The target is a DUF3224 domain-containing protein from Actinomycetes.

Target sequence: MKATGTIEVKSWDEKTWDGRSYKEVEGRKLTEAHVQFGYAGDVSGVGSCRYLMYYGDDVAWTTAIEEITTDEGTLVLRHVGAYRSSVEAVIEIVDGTGKYLNARGAVTVNWAEDGSGTYTLEYEV

Starting minibinder sequence: SPEVERLIDKVRELLKQVKPQYREPIEILFKGIVDFYKEGEPADKTIYFLNHLIGALEYQIKHQ

Folding the sequences together gives this model.
């Protein structure tokens, strides 16, 4: 099964362990980010994502859990990998409910410079 | 902290169960958490991050 559409960042709140904004801290740091994504298209809903981030040198390493809530059911996504301008984390579908019951698959996201994005879910139920 | 050490051991156990292609990012995160703890970060913050990492590892293992 394949689902496509658009995604946008609705909010991104990222802080170090002592509550300071990650932009205020230079060098190596650990952060937690609470992110809300808006999904439109074949999946219509809100993704609530919690990232653990490690910033070393010029690469941000991450693991995260995201829950997408739609009128038709929920999806649970796992993000793992590295972020920098040219590298994307792997995003996998690891759980679901309703329409997405027992969903397993992969998610790809392509972000434009204007902050808009497109997603593709490729999954089986 | 005995709790920190217990959670570190738990992460090591779970990492062995992760498919090799997913290990490196998680190992780097884990090393970062442990290094900050050894550098003097409070145990309660270290426990928080280790529990978050354990949760992510358990989801990875269950669904891979």
């Amino acid at each position: 099964m394949k689902a496509t559409g658009t995604i946008e960042v609705k909010s991104w709140d990222e802080k170090t362990w002592d509550g300071r904004s990650y932009k205020e801290v230079e060098g190596r740091k650990l952060t937690e980010a609470h992110v809300q994504f808006g999904y439109a298209g074949d999946v219509s809903g809100v993704g609530s994502c919690r990232y653990l981030m490690y910033y070393g040198d010029d690469v941000a390493w991450t693991t995260a859990i995201e829950e997408i809530t739609t009128d038709e059911g929920t999806l649970v996504l796992r993000h793992v990998g590295a972020y920098r301008s040219s590298v994307e984390a792997v995003i996998e579908i690891v759980d679901g409910t309703g329409k997405y019951l027992n969903a397993r698959g992969a998610v790809t996201v392509n972000w434009a410079e204007d902050g808009s994005g497109t997603y593709t879910l490729e999954y089986e139920v | 902290s005995p709790e920190v050490e217990r959670l570190i051991d738990k992460v090591r156990e779970l990492l062995k169960q992760v498919k090799p292609q997913y290990r490196e990012p998680i190992e780097i995160l884990f090393k970062g958490i442990v290094d900050f703890y050894k550098e003097g970060e409070p145990a309660d913050k270290t426990i928080y991050f280790l529990n978050h990492l354990i949760g992510a590892l358990e989801y990875q293992i269950k669904h891979q």

All structures and binding changes described here are computational predictions, not experimental observations.

The first variant puts L29Q/D35Y into the starting binder, our initial template. Leu29, on helix 2, lies against the target's Leu52, Met53, Tyr54, Trp61, Thr62 and Thr63, while Asp35 only grazes target Arg28. The variant ranks worse and cannot be placed reliably on the target. Burying a polar amide in a hydrophobic patch is probably costly, though either mutation could be responsible.

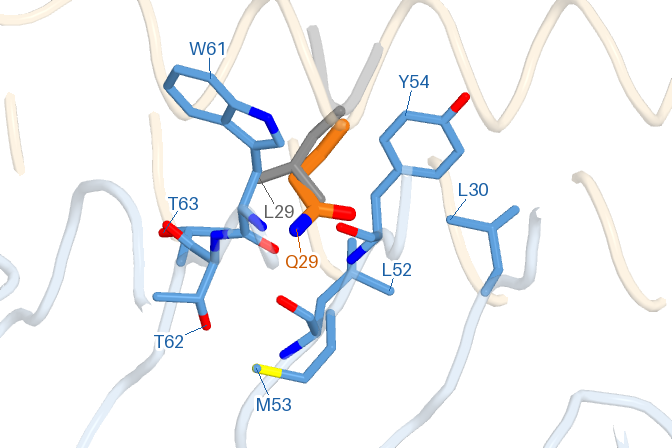
L29Q laid onto the template's pose, with the old side chain gray, the new one orange, and target residues including Leu52, Tyr54 and Trp61 blue. Each close-up shows one of several predicted models, with close polar atoms joined by dashes; the discussion ignores those that don't recur across predictions.

A56F enlarges a helix 3 residue that touches only target Thr63. Predicted binding is much stronger, and this variant becomes the template. The ring reaches the target's Thr63, Ala64, Ile65, Arg78 and Val80, apparently filling space over the strands that alanine leaves empty.

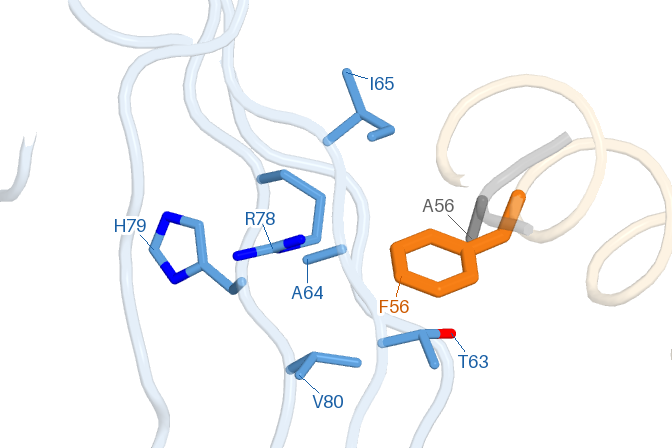
A56F beside target Thr63, Ala64, Ile65, Arg78 and Val80.

K45H/F56L replaces that ring along with Lys45, a helix 3 residue resting on target Trp17. The modelled interface deteriorates sharply. His45 still meets Trp17, but Leu56 falls short of target Arg78 and Val80. A smaller side chain at 56 is a plausible cause, although the histidine may contribute.

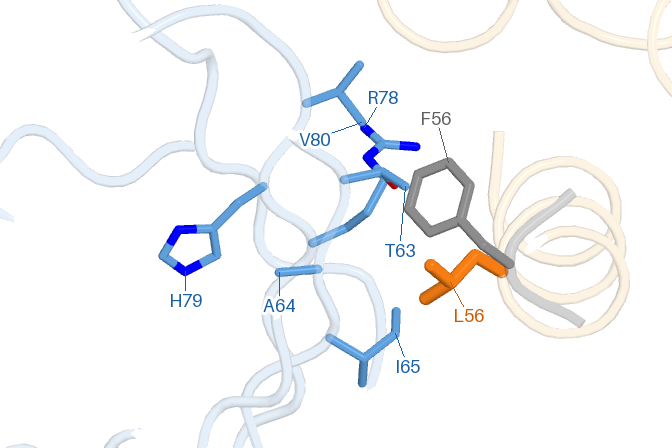
F56L with target Thr63, Ile65, Arg78 and Val80.

D35R reverses the charge of the helix 2 aspartate that brushes target Arg28. Predicted affinity is far lower, and no dependable binding geometry emerges. Repulsion between the two arginines is a reasonable inference, since charges interact even without close packing.

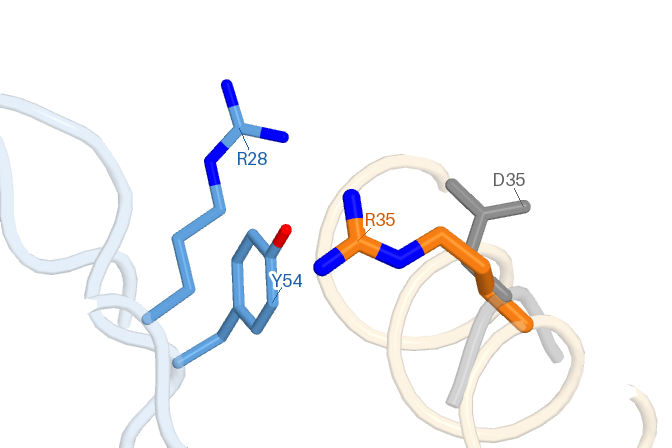
D35R near target Arg28 and Tyr54.

K45I/H52K alters two helix 3 residues: Lys45, against target Trp17, and His52, which hydrogen-bonds to target Glu32 and touches target Arg50 and Leu52. The pair is predicted to impair binding severely. With the binder's placement uncertain, there are no contacts to tell us which mutation matters.

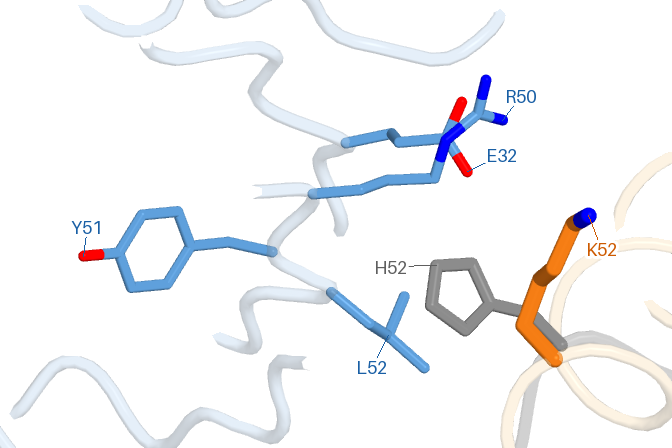
H52K laid onto the template's pose, near target Glu32, Arg50 and Leu52.

I33L exchanges a helix 2 isoleucine, in contact with target Leu30, for its isomer. This variant ranks far worse. Leucine still touches Leu30, and the only loss is elsewhere, between binder Tyr22 and target Val80, so the contacts do not readily explain the drop.

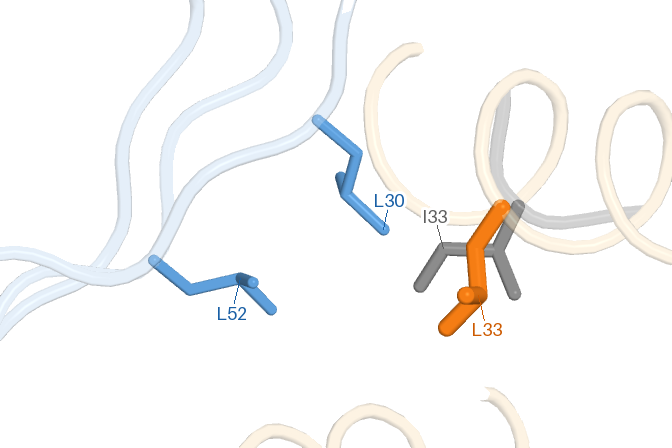
I33L beside target Leu30 and Leu52.

Y22Q replaces a helix 2 tyrosine that lies against target Arg78 and Val80 and hydrogen-bonds to target Glu92. Predicted binding is much weaker. Glutamine only skims Arg78, and binder Ile26 loses its contact with Val80. Tyrosine probably suits this site because it combines a broad packing surface with a hydroxyl that reaches the carboxylate.

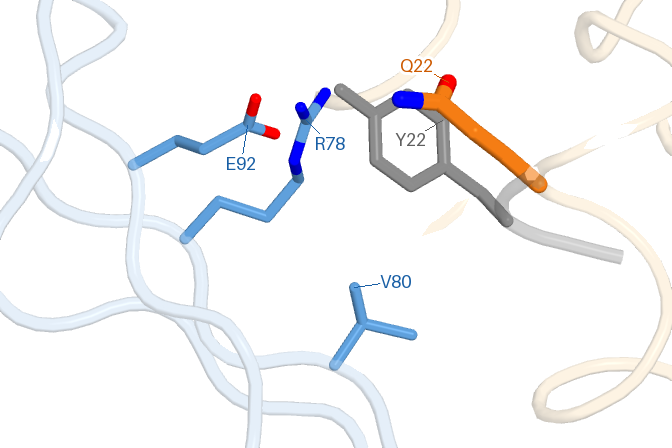
Y22Q with target Arg78, Val80 and Glu92.

E41M changes a binder loop residue that has no lasting contact with the target. The modelled interface improves greatly, and the mutation joins A56F in the template. Met41 settles against target Trp17 and Leu30, suggesting that a flexible, nonpolar chain extends the interface over a patch poorly suited to glutamate.

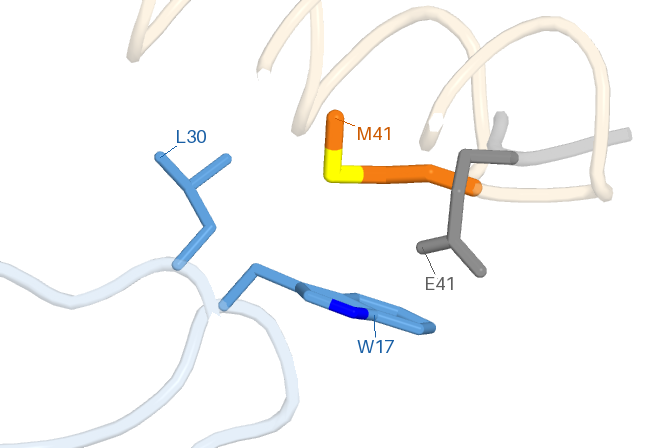
E41M beside target Trp17 and Leu30.

I26V removes one carbon from a helix 2 residue touching target Val80. It ranks far worse than the template. Valine makes only glancing contact with target Thr63 and Val80; meanwhile, binder His52 switches its hydrogen bond from target Glu32 to Thr63, and binder Phe56 leaves target Ile65. The cost may come from this wider rearrangement.

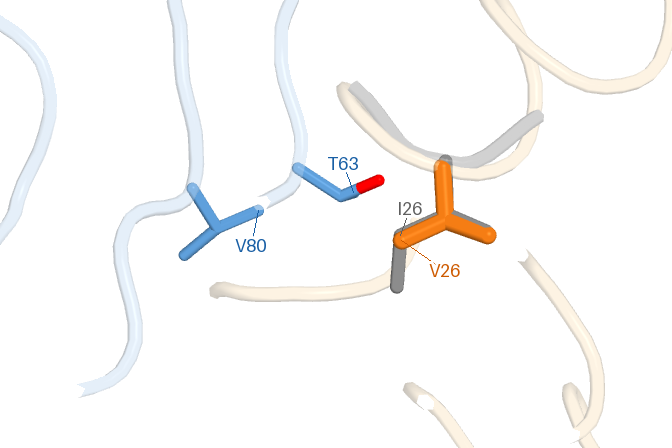
I26V near target Thr63 and Val80.

H52L/Y59F takes us back to helix 3. His52 contacts target Glu32, Arg50 and Leu52, with a hydrogen bond to the glutamate, while Tyr59 covers target Ile65, Val76 and Val94. Predicted affinity is higher, and both mutations enter the template. The new leucine keeps the histidine's neighbors without the hydrogen bond, and Phe59 keeps the tyrosine's while adding target Arg78. Nonpolar packing seems sufficient at both sites, but neither mutation can be credited alone.

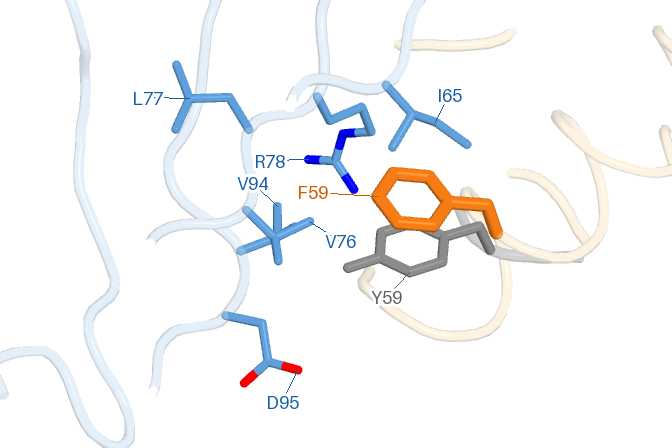
Y59F among target Ile65, Val76, Arg78 and Val94.

I28M alters a helix 2 residue lying against target Tyr54 and Trp61. The ranking is essentially unchanged, so the template keeps isoleucine. Methionine retains only Trp61, suggesting that this position's contact with Tyr54 is dispensable.

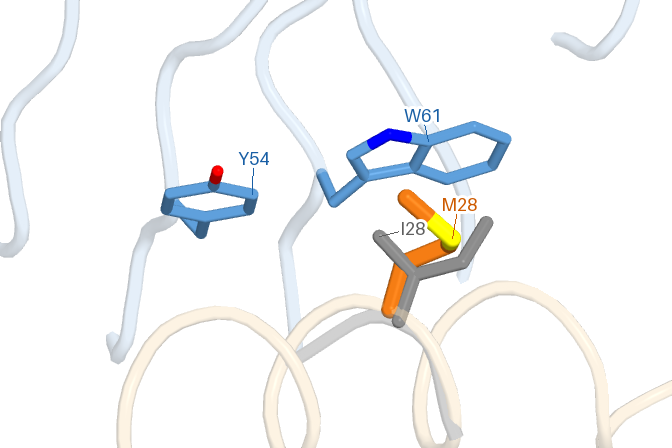
I28M beside target Tyr54 and Trp61.

H63Y sits at the end of helix 3, where histidine touches target Val94 and Asp95 and hydrogen-bonds to the Val94 backbone. Predicted binding stays about the same, and the mutation is not kept. Tyrosine preserves the packing and a backbone hydrogen bond to target Arg78, but bonds to Asp95 in place of Val94, apparently an even trade.

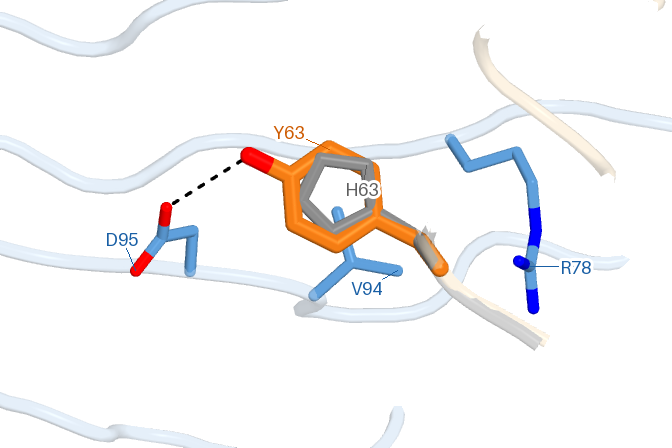
H63Y with target Arg78, Val94 and Asp95.

F49D puts an acid on helix 3 where phenylalanine spans target Trp17, Leu30, Thr31 and Leu52. The modelled interface deteriorates badly. Aspartate makes no persistent contact, and binder Met41 loses Leu30 too. A short, charged side chain presumably cannot stand in for the ring in this hydrophobic cluster.

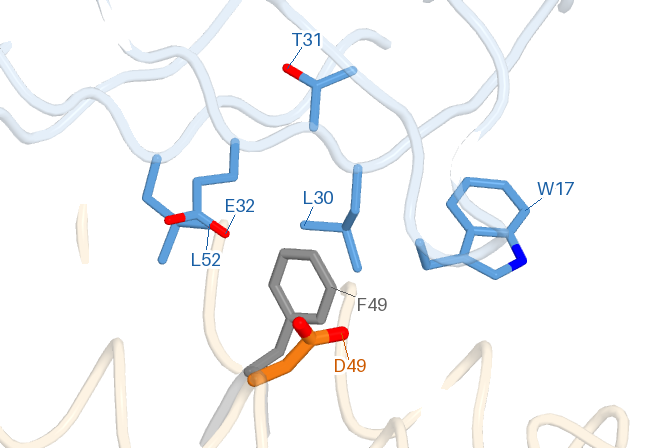
F49D near target Trp17, Leu30, Thr31 and Leu52.

I33K/F36Y changes two helix 2 residues that share target Leu30; Phe36 also meets target Trp17, Arg28, Lys29 and Tyr54. Predicted affinity is much lower. Lys33 still touches Leu30, while Tyr36 loses Tyr54 and gains a hydrogen bond to the Arg28 backbone. Binder Leu29 and Phe49 both part from target Leu52. A charge in this nonpolar region may disturb the packing, but its effect cannot be separated from the tyrosine's.

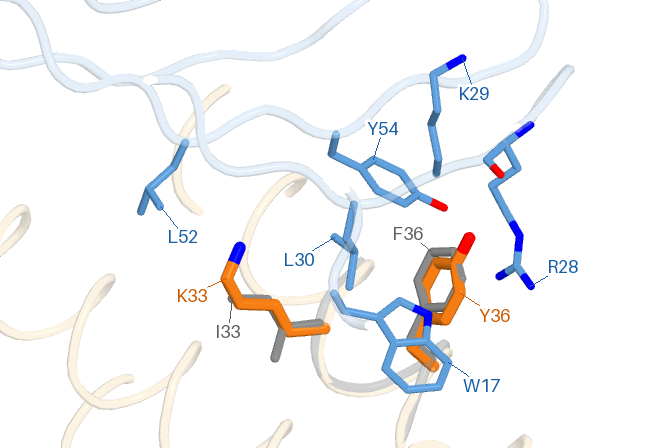
I33K/F36Y with target Trp17, Arg28, Leu30, Leu52 and Tyr54.

I33W places a much larger side chain where isoleucine touches only target Leu30. The variant ranks about level with the template, which is retained. Tryptophan adds target Leu52 and Tyr54 and a hydrogen bond to the backbone of target Met53. Binder Ile28, Leu29 and Phe49 each give up some packing, perhaps offsetting those gains.

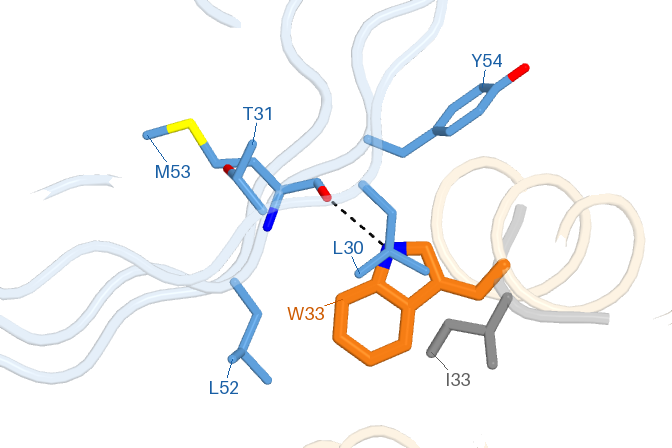
I33W among target Leu30, Leu52, Met53 and Tyr54.

I8K/I28M changes Ile8, a helix 1 residue with no regular target contact, and Ile28, next to target Tyr54 and Trp61. Predicted affinity hardly moves, and neither mutation is carried forward. Lys8 stays out of the interface and Met28 again keeps only Trp61. As I28M alone is neutral, I8K appears neutral too.

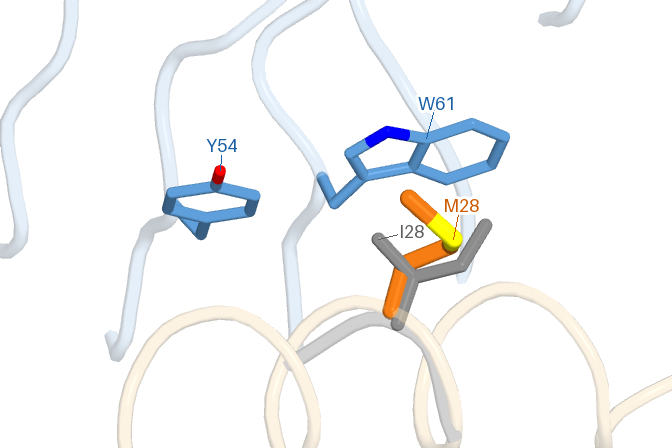
I28M, from the I8K/I28M variant, beside target Tyr54 and Trp61.

In L29F/F36K, the original leucine bridges target residues Leu52 to Tyr54 and Trp61 to Thr63, and the original phenylalanine covers the target patch around Trp17, Leu30 and Tyr54. Together the mutations are predicted to impair binding heavily. Phe29 gains Leu30 but leaves the Trp61 strand, while Lys36 offers only a hydrogen bond to the backbone of target Arg28. Lost packing at either site could account for the result.

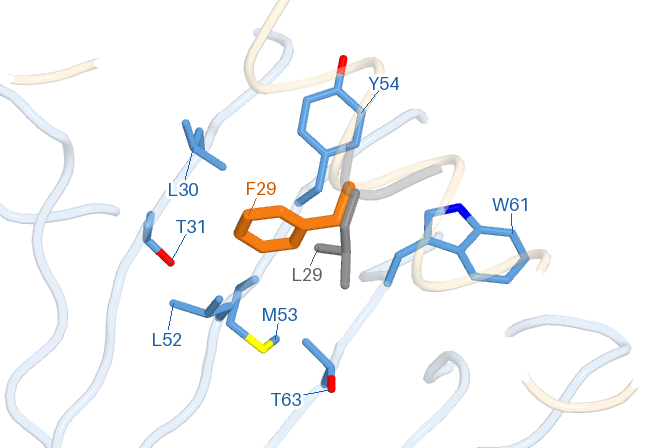
L29F with target Leu30, Leu52, Tyr54, Trp61 and Thr63.

F49D/F59V replaces two helix 3 rings: Phe49, on target Trp17, Leu30, Thr31 and Leu52, and Phe59, on target Ile65, Val76, Arg78 and Val94. Predicted binding is far weaker. Asp49 scarcely reaches the target, and Val59 keeps only Ile65. Because F49D is very damaging alone, the valine's own cost is unknown.

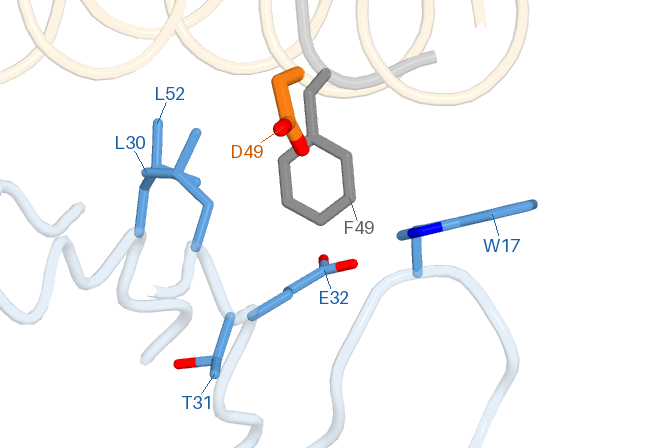
F49D, from the F49D/F59V variant, near target Trp17, Leu30 and Leu52.

The best design overall carries E41M/H52L/A56F/Y59F. It ranks far better than the start, and its interface is predicted with confidence.

Final sequence: SPEVERLIDKVRELLKQVKPQYREPIEILFKGIVDFYKEGMPADKTIYFLNLLIGFLEFQIKHQ

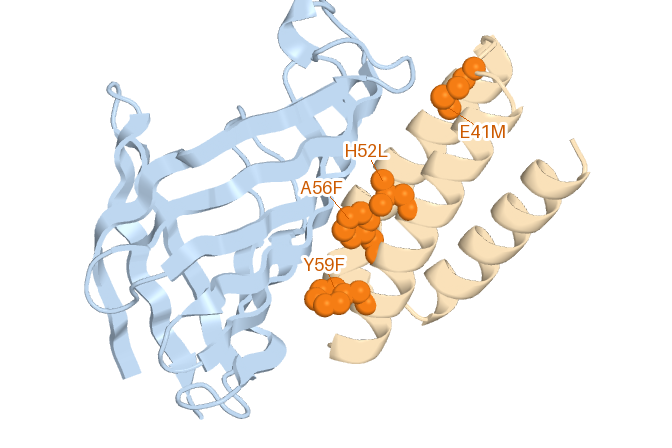
The final complex, with the target pale blue, the binder pale orange, and side chains that differ from the start as orange spheres.

For this target, the predictions favor broad hydrophobic coverage of the strands by binder helices 2 and 3. The clearest gains come from phenylalanine at 56, over target Thr63 to Ile65, and methionine at loop position 41, which joins binder Phe36 and Phe49 around target Trp17 and Leu30. Leucine at 52 and phenylalanine at 59 are favored as a pair. On helix 2, the predictions support keeping Tyr22, Ile26 and Leu29, with isoleucine or tryptophan at 33.

Polar contacts complete the modelled interface: binder Tyr22 bonds to target Arg78 and Glu92, binder Tyr48 to target Glu32 and Arg50, and binder Gln60 to target Arg78, while binder Glu39 forms a salt bridge with target Arg28. Binder positions 8, 28 and 63 tolerate the replacements tried. The predictions disfavor aspartate at 49, arginine at 35, glutamine at 22, and even the conservative valine at 26 and leucine at 33. Less certainly, because they come only in paired mutations, they also argue against glutamine or phenylalanine at 29, leucine at 56, and lysine at 33, 36 or 52.